# Side-chain replacements in a nanobody against a bacterial SCP2 domain-containing protein

The target is a bacterial SCP2 domain-containing protein: MPATLSLVDYFSVALPNILRQRAQHATAAGVNIRFVVTGRGGGTWTLRLRPPSACVVQGAEWKADLIVSITVPQMRHMLAGTFDARRAIARGDIDLRGDVSLLKHVAFLLQAQNPAGQTAQAL

The starting nanobody, numbered sequentially like the target: QVQLVETGGGLVQPGGSLKLSCAASGSTISIYIMGWYRQAPGKQRELVATMNSNGRTYSEDSVKGRFTISRDNAKNTVYLQMNSLKPEDTAVYYCNAFYLGGGIKDYWGQGTQVTVSS

Predicted structure:
């Protein structure tokens, strides 16, 4: 049984802490990325990855350069490193609107939460 | 490993048309989000259009209605049909294959020059 971190706690606590620890890297992209996580335990958060500081804000008030719409189960798979993008896209469990290459700027955040084969996530 | 080779660029007059091709090898394009990007001199590379593996497309407003992304899975090739070309479309056009799976990977071609001049 994998440890269950709620997505609300991830976006509200864990991710903001990661962004502060990596502030220069996190602000270098100069973009906003929105996650719309659908289903029970989901929500909408916008990552502001631009100067003066990177942060996570709840909601959709900020303009986004990329919108990631994803179900709660698939978001949990993505954080766990077990995400099957082909199946998720085919089933409509994920949709990407905008510049998908921007996900590279947050890949370290997603991989940092992946416990399989990743000793850097020992917390 | 995916290798991408863009072809079809060239010099064209305003109002003209070009069709770019991106031939992929090393993997089937059906599992990727395929994309066209462009970079004009002195500017950042920008998205032009994408196609998800399920066929859904997205285009930037500046090219919507004029540019159409398409693919031929049998030829492992993605295309960009560019109509009603304008001088501001002048750029190097790059093909991108983006994989979102157990890890995030993308691959870029070397680019093909499109020049729209009077």
């Amino acid at each position: 049984m994998p440890a269950t971190l709620s997505l609300v706690d991830y976006f509200s606590v864990a991710l903001p802490n990661i962004l502060r620890q990596r502030a220069q890297h996190a602000t270098a992209a100069g973009v906003n990325i929105r996650f719309v996580v659908t289903g029970r335990g989901g929500g909408t958060w916008t990552l502001r990855l631009r100067p003066p500081s990177a942060c996570v804000v709840q909601g959709a008030e900020w303009k986004a350069d990329l919108i990631v719409s994803i179900t709660v189960p698939q978001m949990r798979h993505m954080l766990a490193g077990t995400f099957d993008a082909r199946r998720a896209i085919a089933r409509g469990d994920i949709d990407l609107r905008g510049d998908v290459s921007l996900l590279k700027h947050v890949a370290f955040l997603l991989q940092a939460q992946n416990p399989a084969g990743q000793t850097a996530q020992a917390l | 490993q995916v290798q991408l080779v863009e072809t079809g660029g060239g010099l064209v007059q305003p109002g003209g048309s070009l069709k770019l091709s991106c031939a992929a090898s090393g993997s089937t394009i059906s599992i990727y989000i395929m994309g066209w990007y462009r970079q004009a001199p002195g500017k950042q590379r920008e998205l032009v259009a994408t196609m998800n593996s399920n066929g859904r497309t997205y285009s930037e407003d500046s090219v919507k209605g004029r540019f159409t992304i398409s693919r031929d899975n049998a030829k492992n090739t993605v295309y960009l049909q560019m109509n009603s070309l304008k001088p501001e479309d002048t750029a190097v056009y790059y093909c991108n294959a983006f994989y979102l799976g157990g890890g995030i990977k993308d691959y870029w071609g070397q680019g093909t020059q499109v020049t729209v001049s009077s």

All structures and binding changes here are computational predictions, and none has been checked by experiment.

## Design 1: F98D

Replacing F98 with aspartate makes the nanobody much less likely to bind, by the model. In the starting design, this CDR3 ring rests against the target's V100, S101 and L103. The variant has no reliable pose, but a charge probably sits badly on such a largely nonpolar patch.

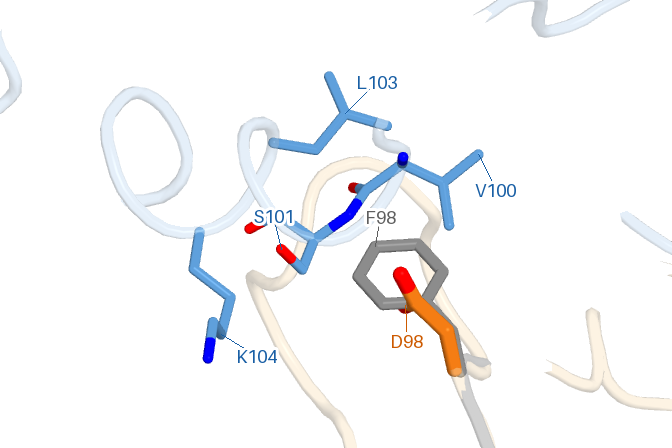
F98D is overlaid on the earlier pose near target V100, S101, L103 and K104, with the old side chain gray, the new one orange and the target's residues blue. The close-ups each come from a single predicted structure, whose polar contacts are dashed; the text follows the consensus of the predictions, so the two can differ.

## Design 2: F98Y+G101T+D106L

Predicted binding becomes far less likely with F98Y+G101T+D106L, all in CDR3. Tyrosine adds a hydroxyl to the ring beside target V100 and L103, threonine enlarges a residue that only grazed target A85, and leucine cannot keep the salt bridge to target K104. The model finds no convincing pose, and any of these changes could be responsible.

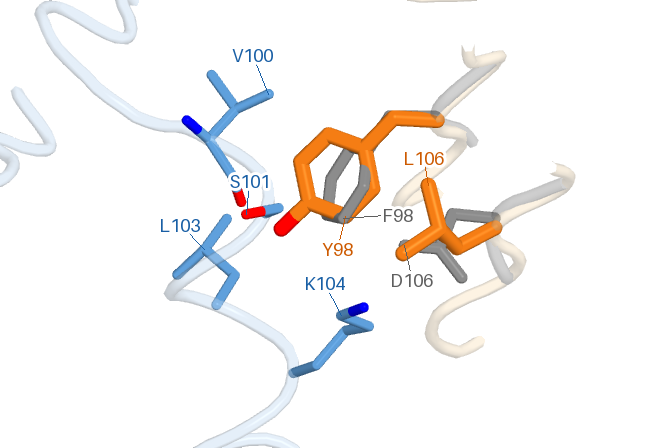
F98Y and D106L are overlaid on the earlier pose near target V100, S101, L103 and K104.

## Design 3: D106R

D106R alone leaves the design much less likely to bind in the model. The original aspartate pairs with the target's K104, while arginine would put one positive charge beside another. The new placement is uncertain, but a lost attraction and possible repulsion would explain the result.

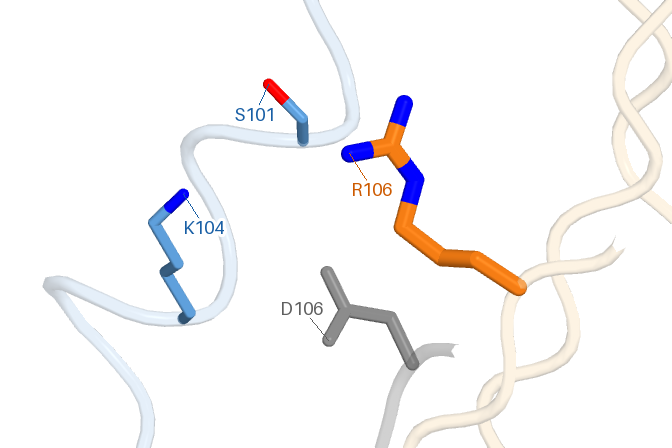
D106R is shown with target S101 and K104.

## Design 4: R56S+Y58F+G101L

The model rates R56S+Y58F+G101L as less likely to bind than the start. In CDR2, serine gives up the salt bridge from R56 to target D95, and phenylalanine removes the hydroxyl from a ring lying against target G98. Leucine adds bulk in CDR3 near target A85. With no dependable pose, their effects cannot be separated.

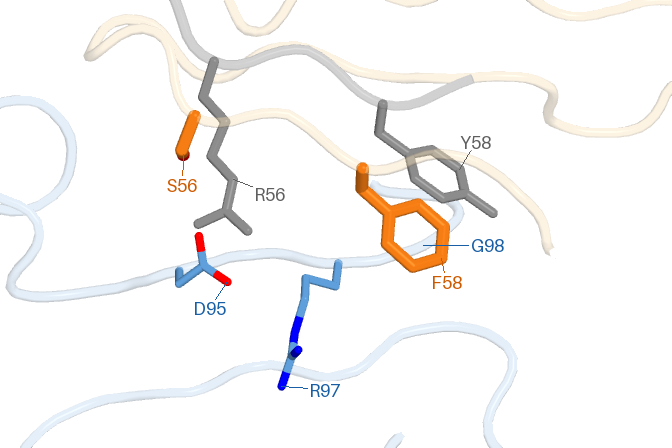
R56S and Y58F appear with target D95, R97 and G98.

## Design 5: R56G

With R56G, the predicted chance of binding falls sharply, and the pose is unresolved. Glycine removes both the long side chain that lay against target D95 and the charge that paired with it. That pairing probably anchors CDR2, although glycine may also loosen the loop.

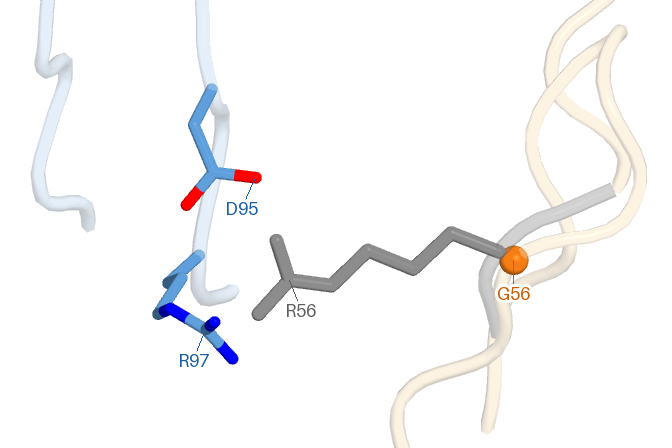
R56G is shown beside target D95 and R97.

## Design 6: N54M

N54M is also much less likely to bind, according to the model. This CDR2 asparagine touches the target's I89 and hydrogen bonds to its backbone. The variant cannot be placed reliably, but methionine lacks the amide needed for that bond, and extra nonpolar surface seems a poor substitute.

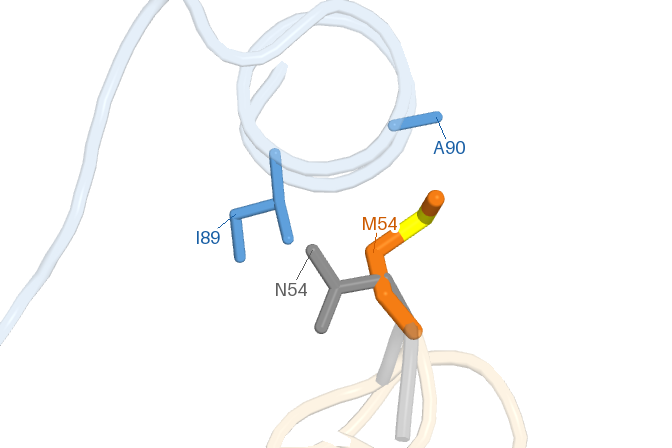
N54M is overlaid on the earlier pose next to target I89 and A90.

## Design 7: G101A

G101A lowers the modelled likelihood of binding. The CDR3 glycine only brushes target A85, and the alanine variant has no clear pose, so contacts do not explain the drop. In this version of the binder, the loop may rely on a backbone shape that glycine adopts more easily.

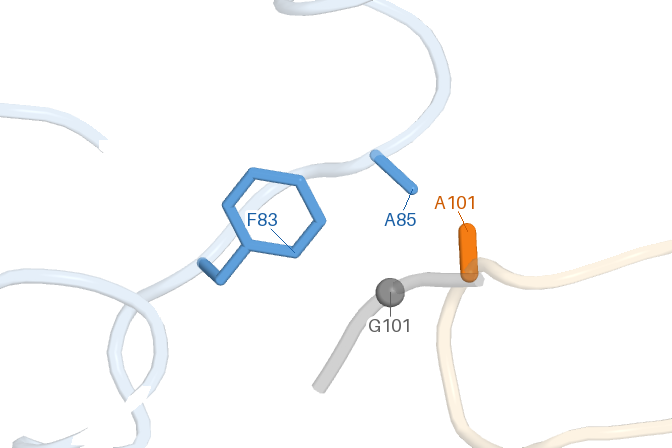
G101A appears with target F83 and A85.

## Design 8: I31L+S53R+D106F

Combining I31L, S53R and D106F makes binding far less likely in the prediction. Leucine reshapes a CDR1 contact with target R86, arginine replaces a small CDR2 residue at the edge of target I89, and phenylalanine removes the charge facing target K104. No trustworthy pose emerges to show which matters most.

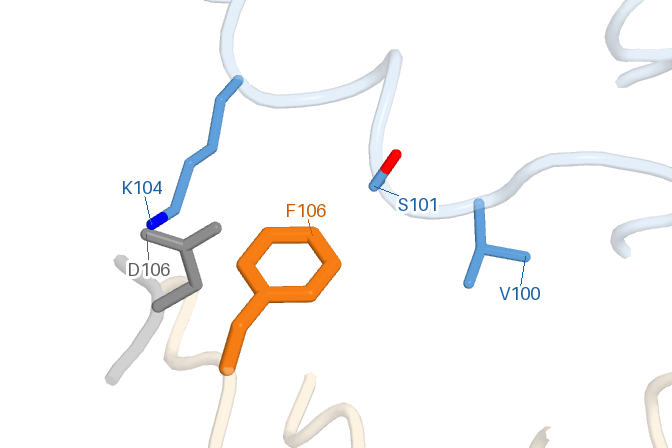
D106F is shown with target V100, S101 and K104.

## Design 9: S53V+G103I+D106F

S53V+G103I+D106F comes out less likely to bind, by the model, and its pose is uncertain. Valine puts a branched, nonpolar group near target I89, while isoleucine replaces a CDR3 glycine with no steady target contact. The salt bridge to target K104 is again sacrificed, a plausible cost that this combination does not isolate.

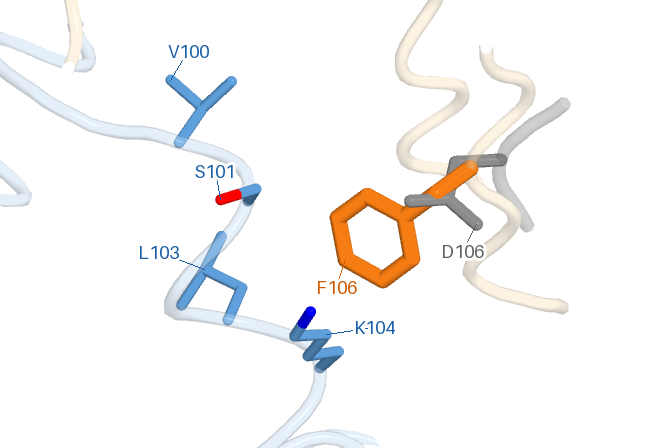
D106F appears alongside target V100, S101, L103 and K104.

## Design 10: G102P

G102P makes the nanobody more likely to bind, by the model. Neither the glycine nor the proline holds a steady contact with the target, so the gain has no direct explanation at the interface. Proline restricts the backbone and may steady this glycine-rich stretch of CDR3 in a useful shape. This design becomes the current lead.

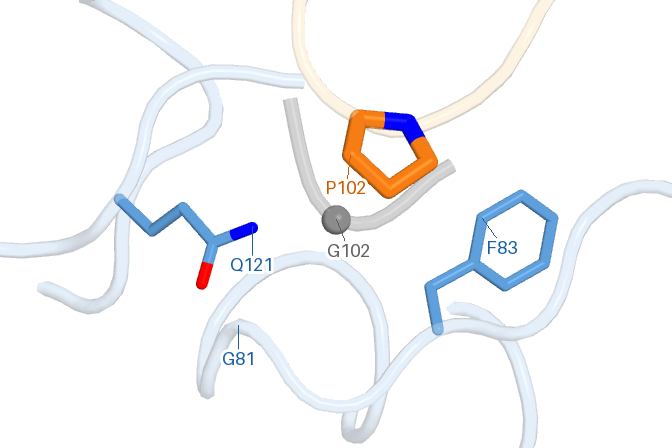
G102P is shown with target G81, F83 and Q121.

## Design 11: S53R

Added to the current lead, S53R makes predicted binding much less likely. Serine only skimmed target I89, whereas arginine presses against both I89 and R86. Meanwhile, the binder's neighboring N54 loses its hydrogen bond to the I89 backbone. In this pose, the larger side chain seems to disrupt that bond while bringing its positive charge close to a target arginine.

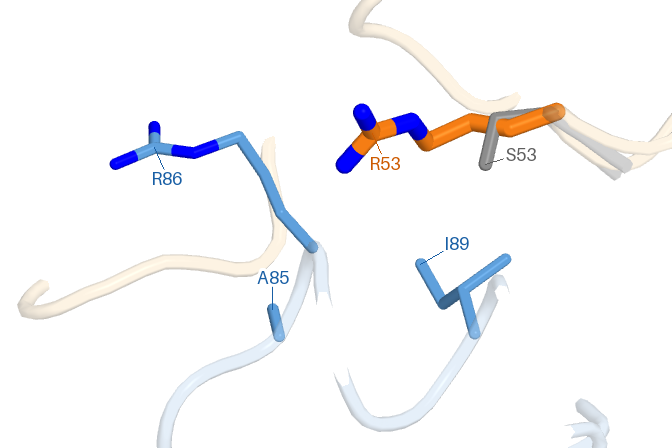
S53R appears with target A85, R86 and I89.

## Design 12: T28S+N52Y+F98L

The model finds T28S+N52Y+F98L more likely to bind than the current lead. In CDR2, N52 had hydrogen bonded to target D95, while the tyrosine lies against target G92 and L96. Leucine at binder position 98 keeps the contacts with target V100 and S101 but lets go of L103. Position 28, in CDR1, has no steady contact before or after.

The pose also shifts. Binder I33 now meets target A90, and S53 hydrogen bonds to the A90 backbone through both its side chain and its main chain. Binder N54 leaves target I89, and framework L47 leaves target G98. The new fit may account for the gain, but no single replacement can take the credit. All three join G102P in the current lead.

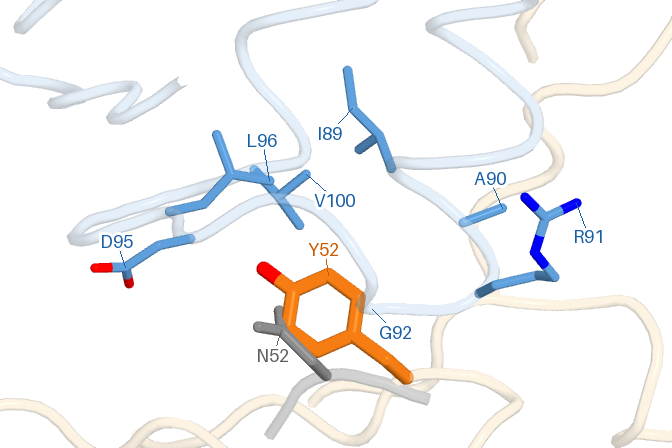
N52Y is shown with target I89, A90, R91, G92, D95, L96 and V100.

## Design 13: R56E+L100Y+D106N

R56E+L100Y+D106N sharply reduces the predicted likelihood of binding. In the current lead, R56 pairs with target D95 and hydrogen bonds to the G92 backbone, and glutamate would instead set acid against acid. Tyrosine puts a larger, more polar group where binder L100 meets target I89 and A90. Asparagine removes the charge paired with target K104. Each could hurt, and the pose is too uncertain to tell them apart.

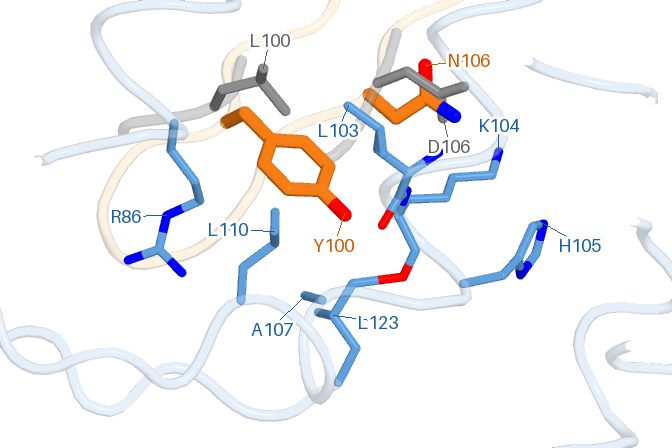
L100Y and D106N are overlaid on the earlier pose, with target residues including R86, L103, K104 and A107.

## Design 14: G101I

G101I leaves the design about as likely to bind as the current lead, by the model. Glycine hardly reached target R86, while isoleucine touches both R86 and R87. The backbones of binder L100 and P102 gain hydrogen bonds to R86, and framework D61 forms a salt bridge with target R97.

These extra contacts bring no clear benefit, so the replacement is not kept. Still, glycine is dispensable here. The earlier cost of alanine may have depended on the old pose or on the loop before it contained proline.

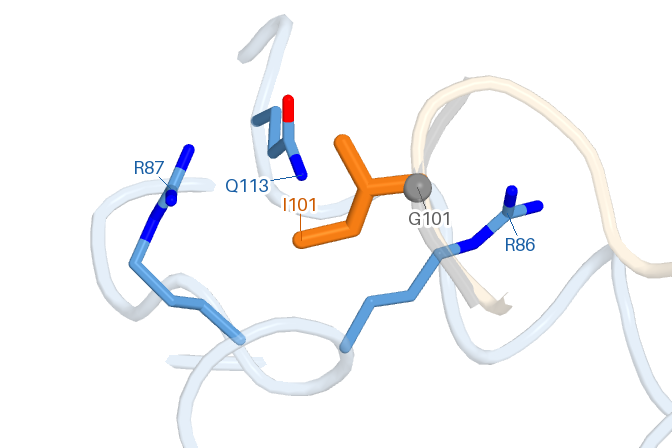
G101I appears with target R86, R87 and Q113.

## Design 15: S53R

Made in the current lead, with its shifted pose, S53R is more likely to bind in the model. Arginine loses serine's side-chain hydrogen bond to target A90, but keeps the main-chain bond and lays its long side chain against that residue. Elsewhere, binder D61 pairs with target R97, although that bridge also appeared with G101I without a clear gain.

The contrast with design 11 probably comes from the pose. There, arginine met target R86 and cost binder N54 its bond to I89. Here it rests by A90, and that bond is already gone. S53R joins the current lead.

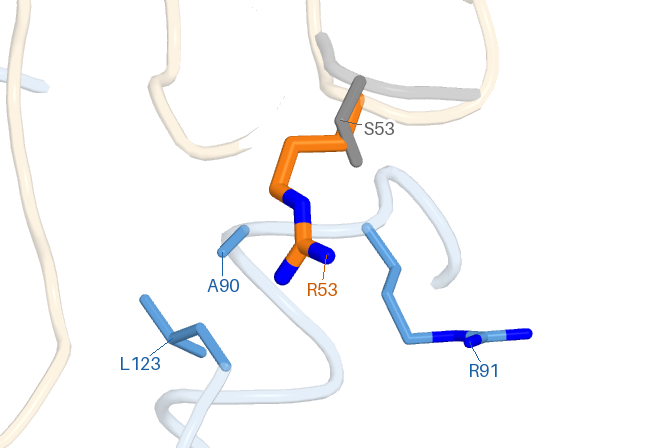
S53R is shown with target A90, R91 and L123.

## Design 16: I104F

The predicted chance of binding is essentially unchanged by I104F. This CDR3 isoleucine touches target K104, A107 and L110, and the larger ring also reaches R86 and L103. Binder Y52 gains a contact with target V100. However, binder D106 loses its salt bridge to K104, and framework Y37 loses its hydrogen bond to target S101. The added nonpolar contact appears to offset the lost polar bonds, and the current lead keeps isoleucine.

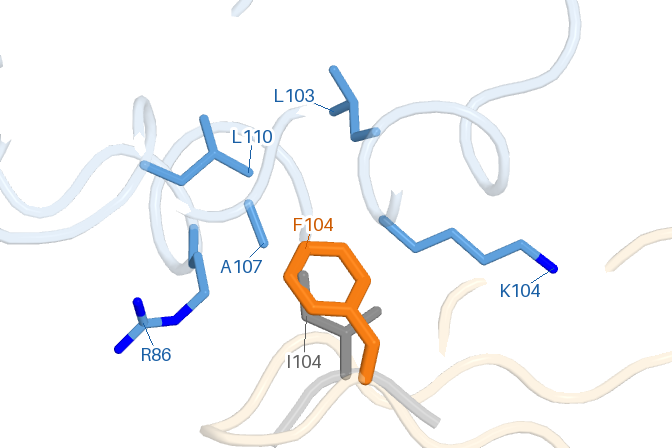
I104F appears with target R86, L103, K104, A107 and L110.

## Design 17: L100H

With L100H, the model considers binding far less likely. The CDR3 leucine nestles against target I89, A90 and L103, all nonpolar. The variant has no settled pose, but histidine's flat, polar ring probably suits this surface poorly, with no side chain among those three to hydrogen bond to.

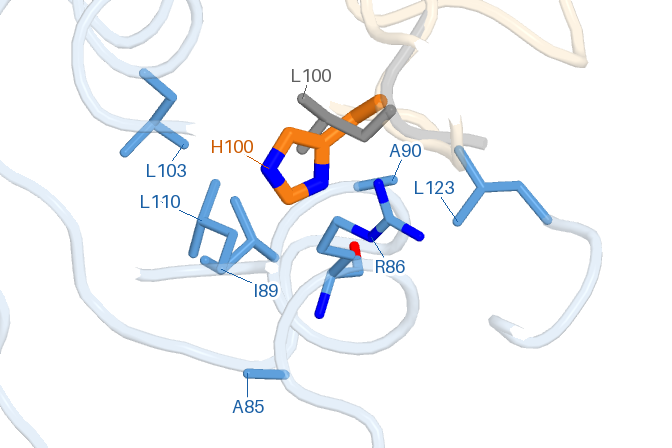
L100H is overlaid on the earlier pose, with target residues including I89, A90 and L103.

## Design 18: Y52N+Y99D+P102G

Y52N+Y99D+P102G is much less likely to bind than the current lead, by the model. Asparagine removes the ring lying against target G92 and L96, and glycine restores flexibility where proline lightly touched target R86. Aspartate adds a charge at a CDR3 position with no steady target contact. The pose is unreliable, and the loss could come from either reversal, the new charge or their combination.

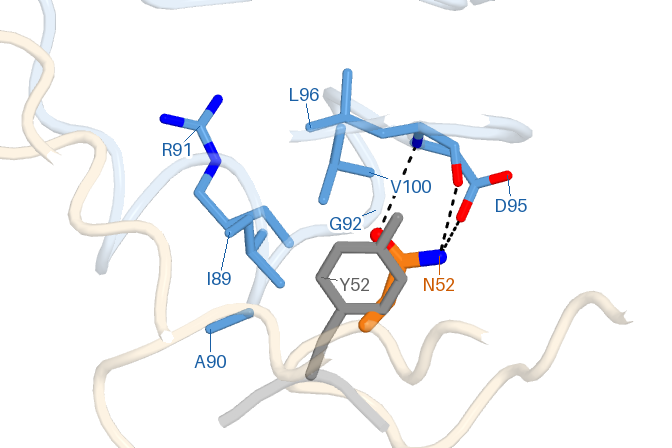
Y52N is shown with target I89, A90, R91, G92, D95, L96 and V100.

## The final design

The best overall is design 15, which carries T28S+N52Y+S53R+F98L+G102P. It is predicted to be much more likely to bind than the start, and its modelled interface is confident.

Its sequence is: QVQLVETGGGLVQPGGSLKLSCAASGSSISIYIMGWYRQAPGKQRELVATMYRNGRTYSEDSVKGRFTISRDNAKNTVYLQMNSLKPEDTAVYYCNALYLGPGIKDYWGQGTQVTVSS

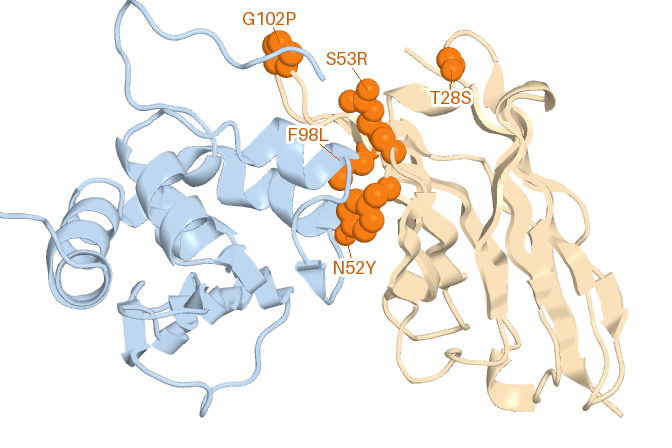
The whole final complex shows the target in pale blue, the binder in pale orange and the side chains that differ from the start as orange spheres.

## What this target wants from a binder

The predictions favor nonpolar side chains over the target's I89, A90, V100 and L103, supplied by binder I33, L98 and L100. Aspartate at binder position 98 and histidine at 100 are strongly disfavored. Binder I104 covers target A107 and L110, where a larger ring offers no net gain.

Around that patch, the model prefers complementary charges: binder R56 facing target D95, and binder D106 facing target K104. Every design replacing either one fares worse, although I104F suggests that other contacts can make up for the K104 bridge. Framework residues contribute too, with D61 pairing with target R97 and Y37 hydrogen bonding to target D99 and S101.

CDR2 follows the target's exposed backbone. Binder R53, N54, R56 and Y58 hydrogen bond to it at A90, R91, G92 and G98, respectively, while the Y52 ring covers G92 and L96. The predictions support a polar residue at binder position 54, where methionine fared poorly in the starting design, and proline at 102, probably for loop shape. They favor arginine at binder position 53 only in the shifted pose, where it lies against target A90, and disfavor it where it runs into R86 and I89.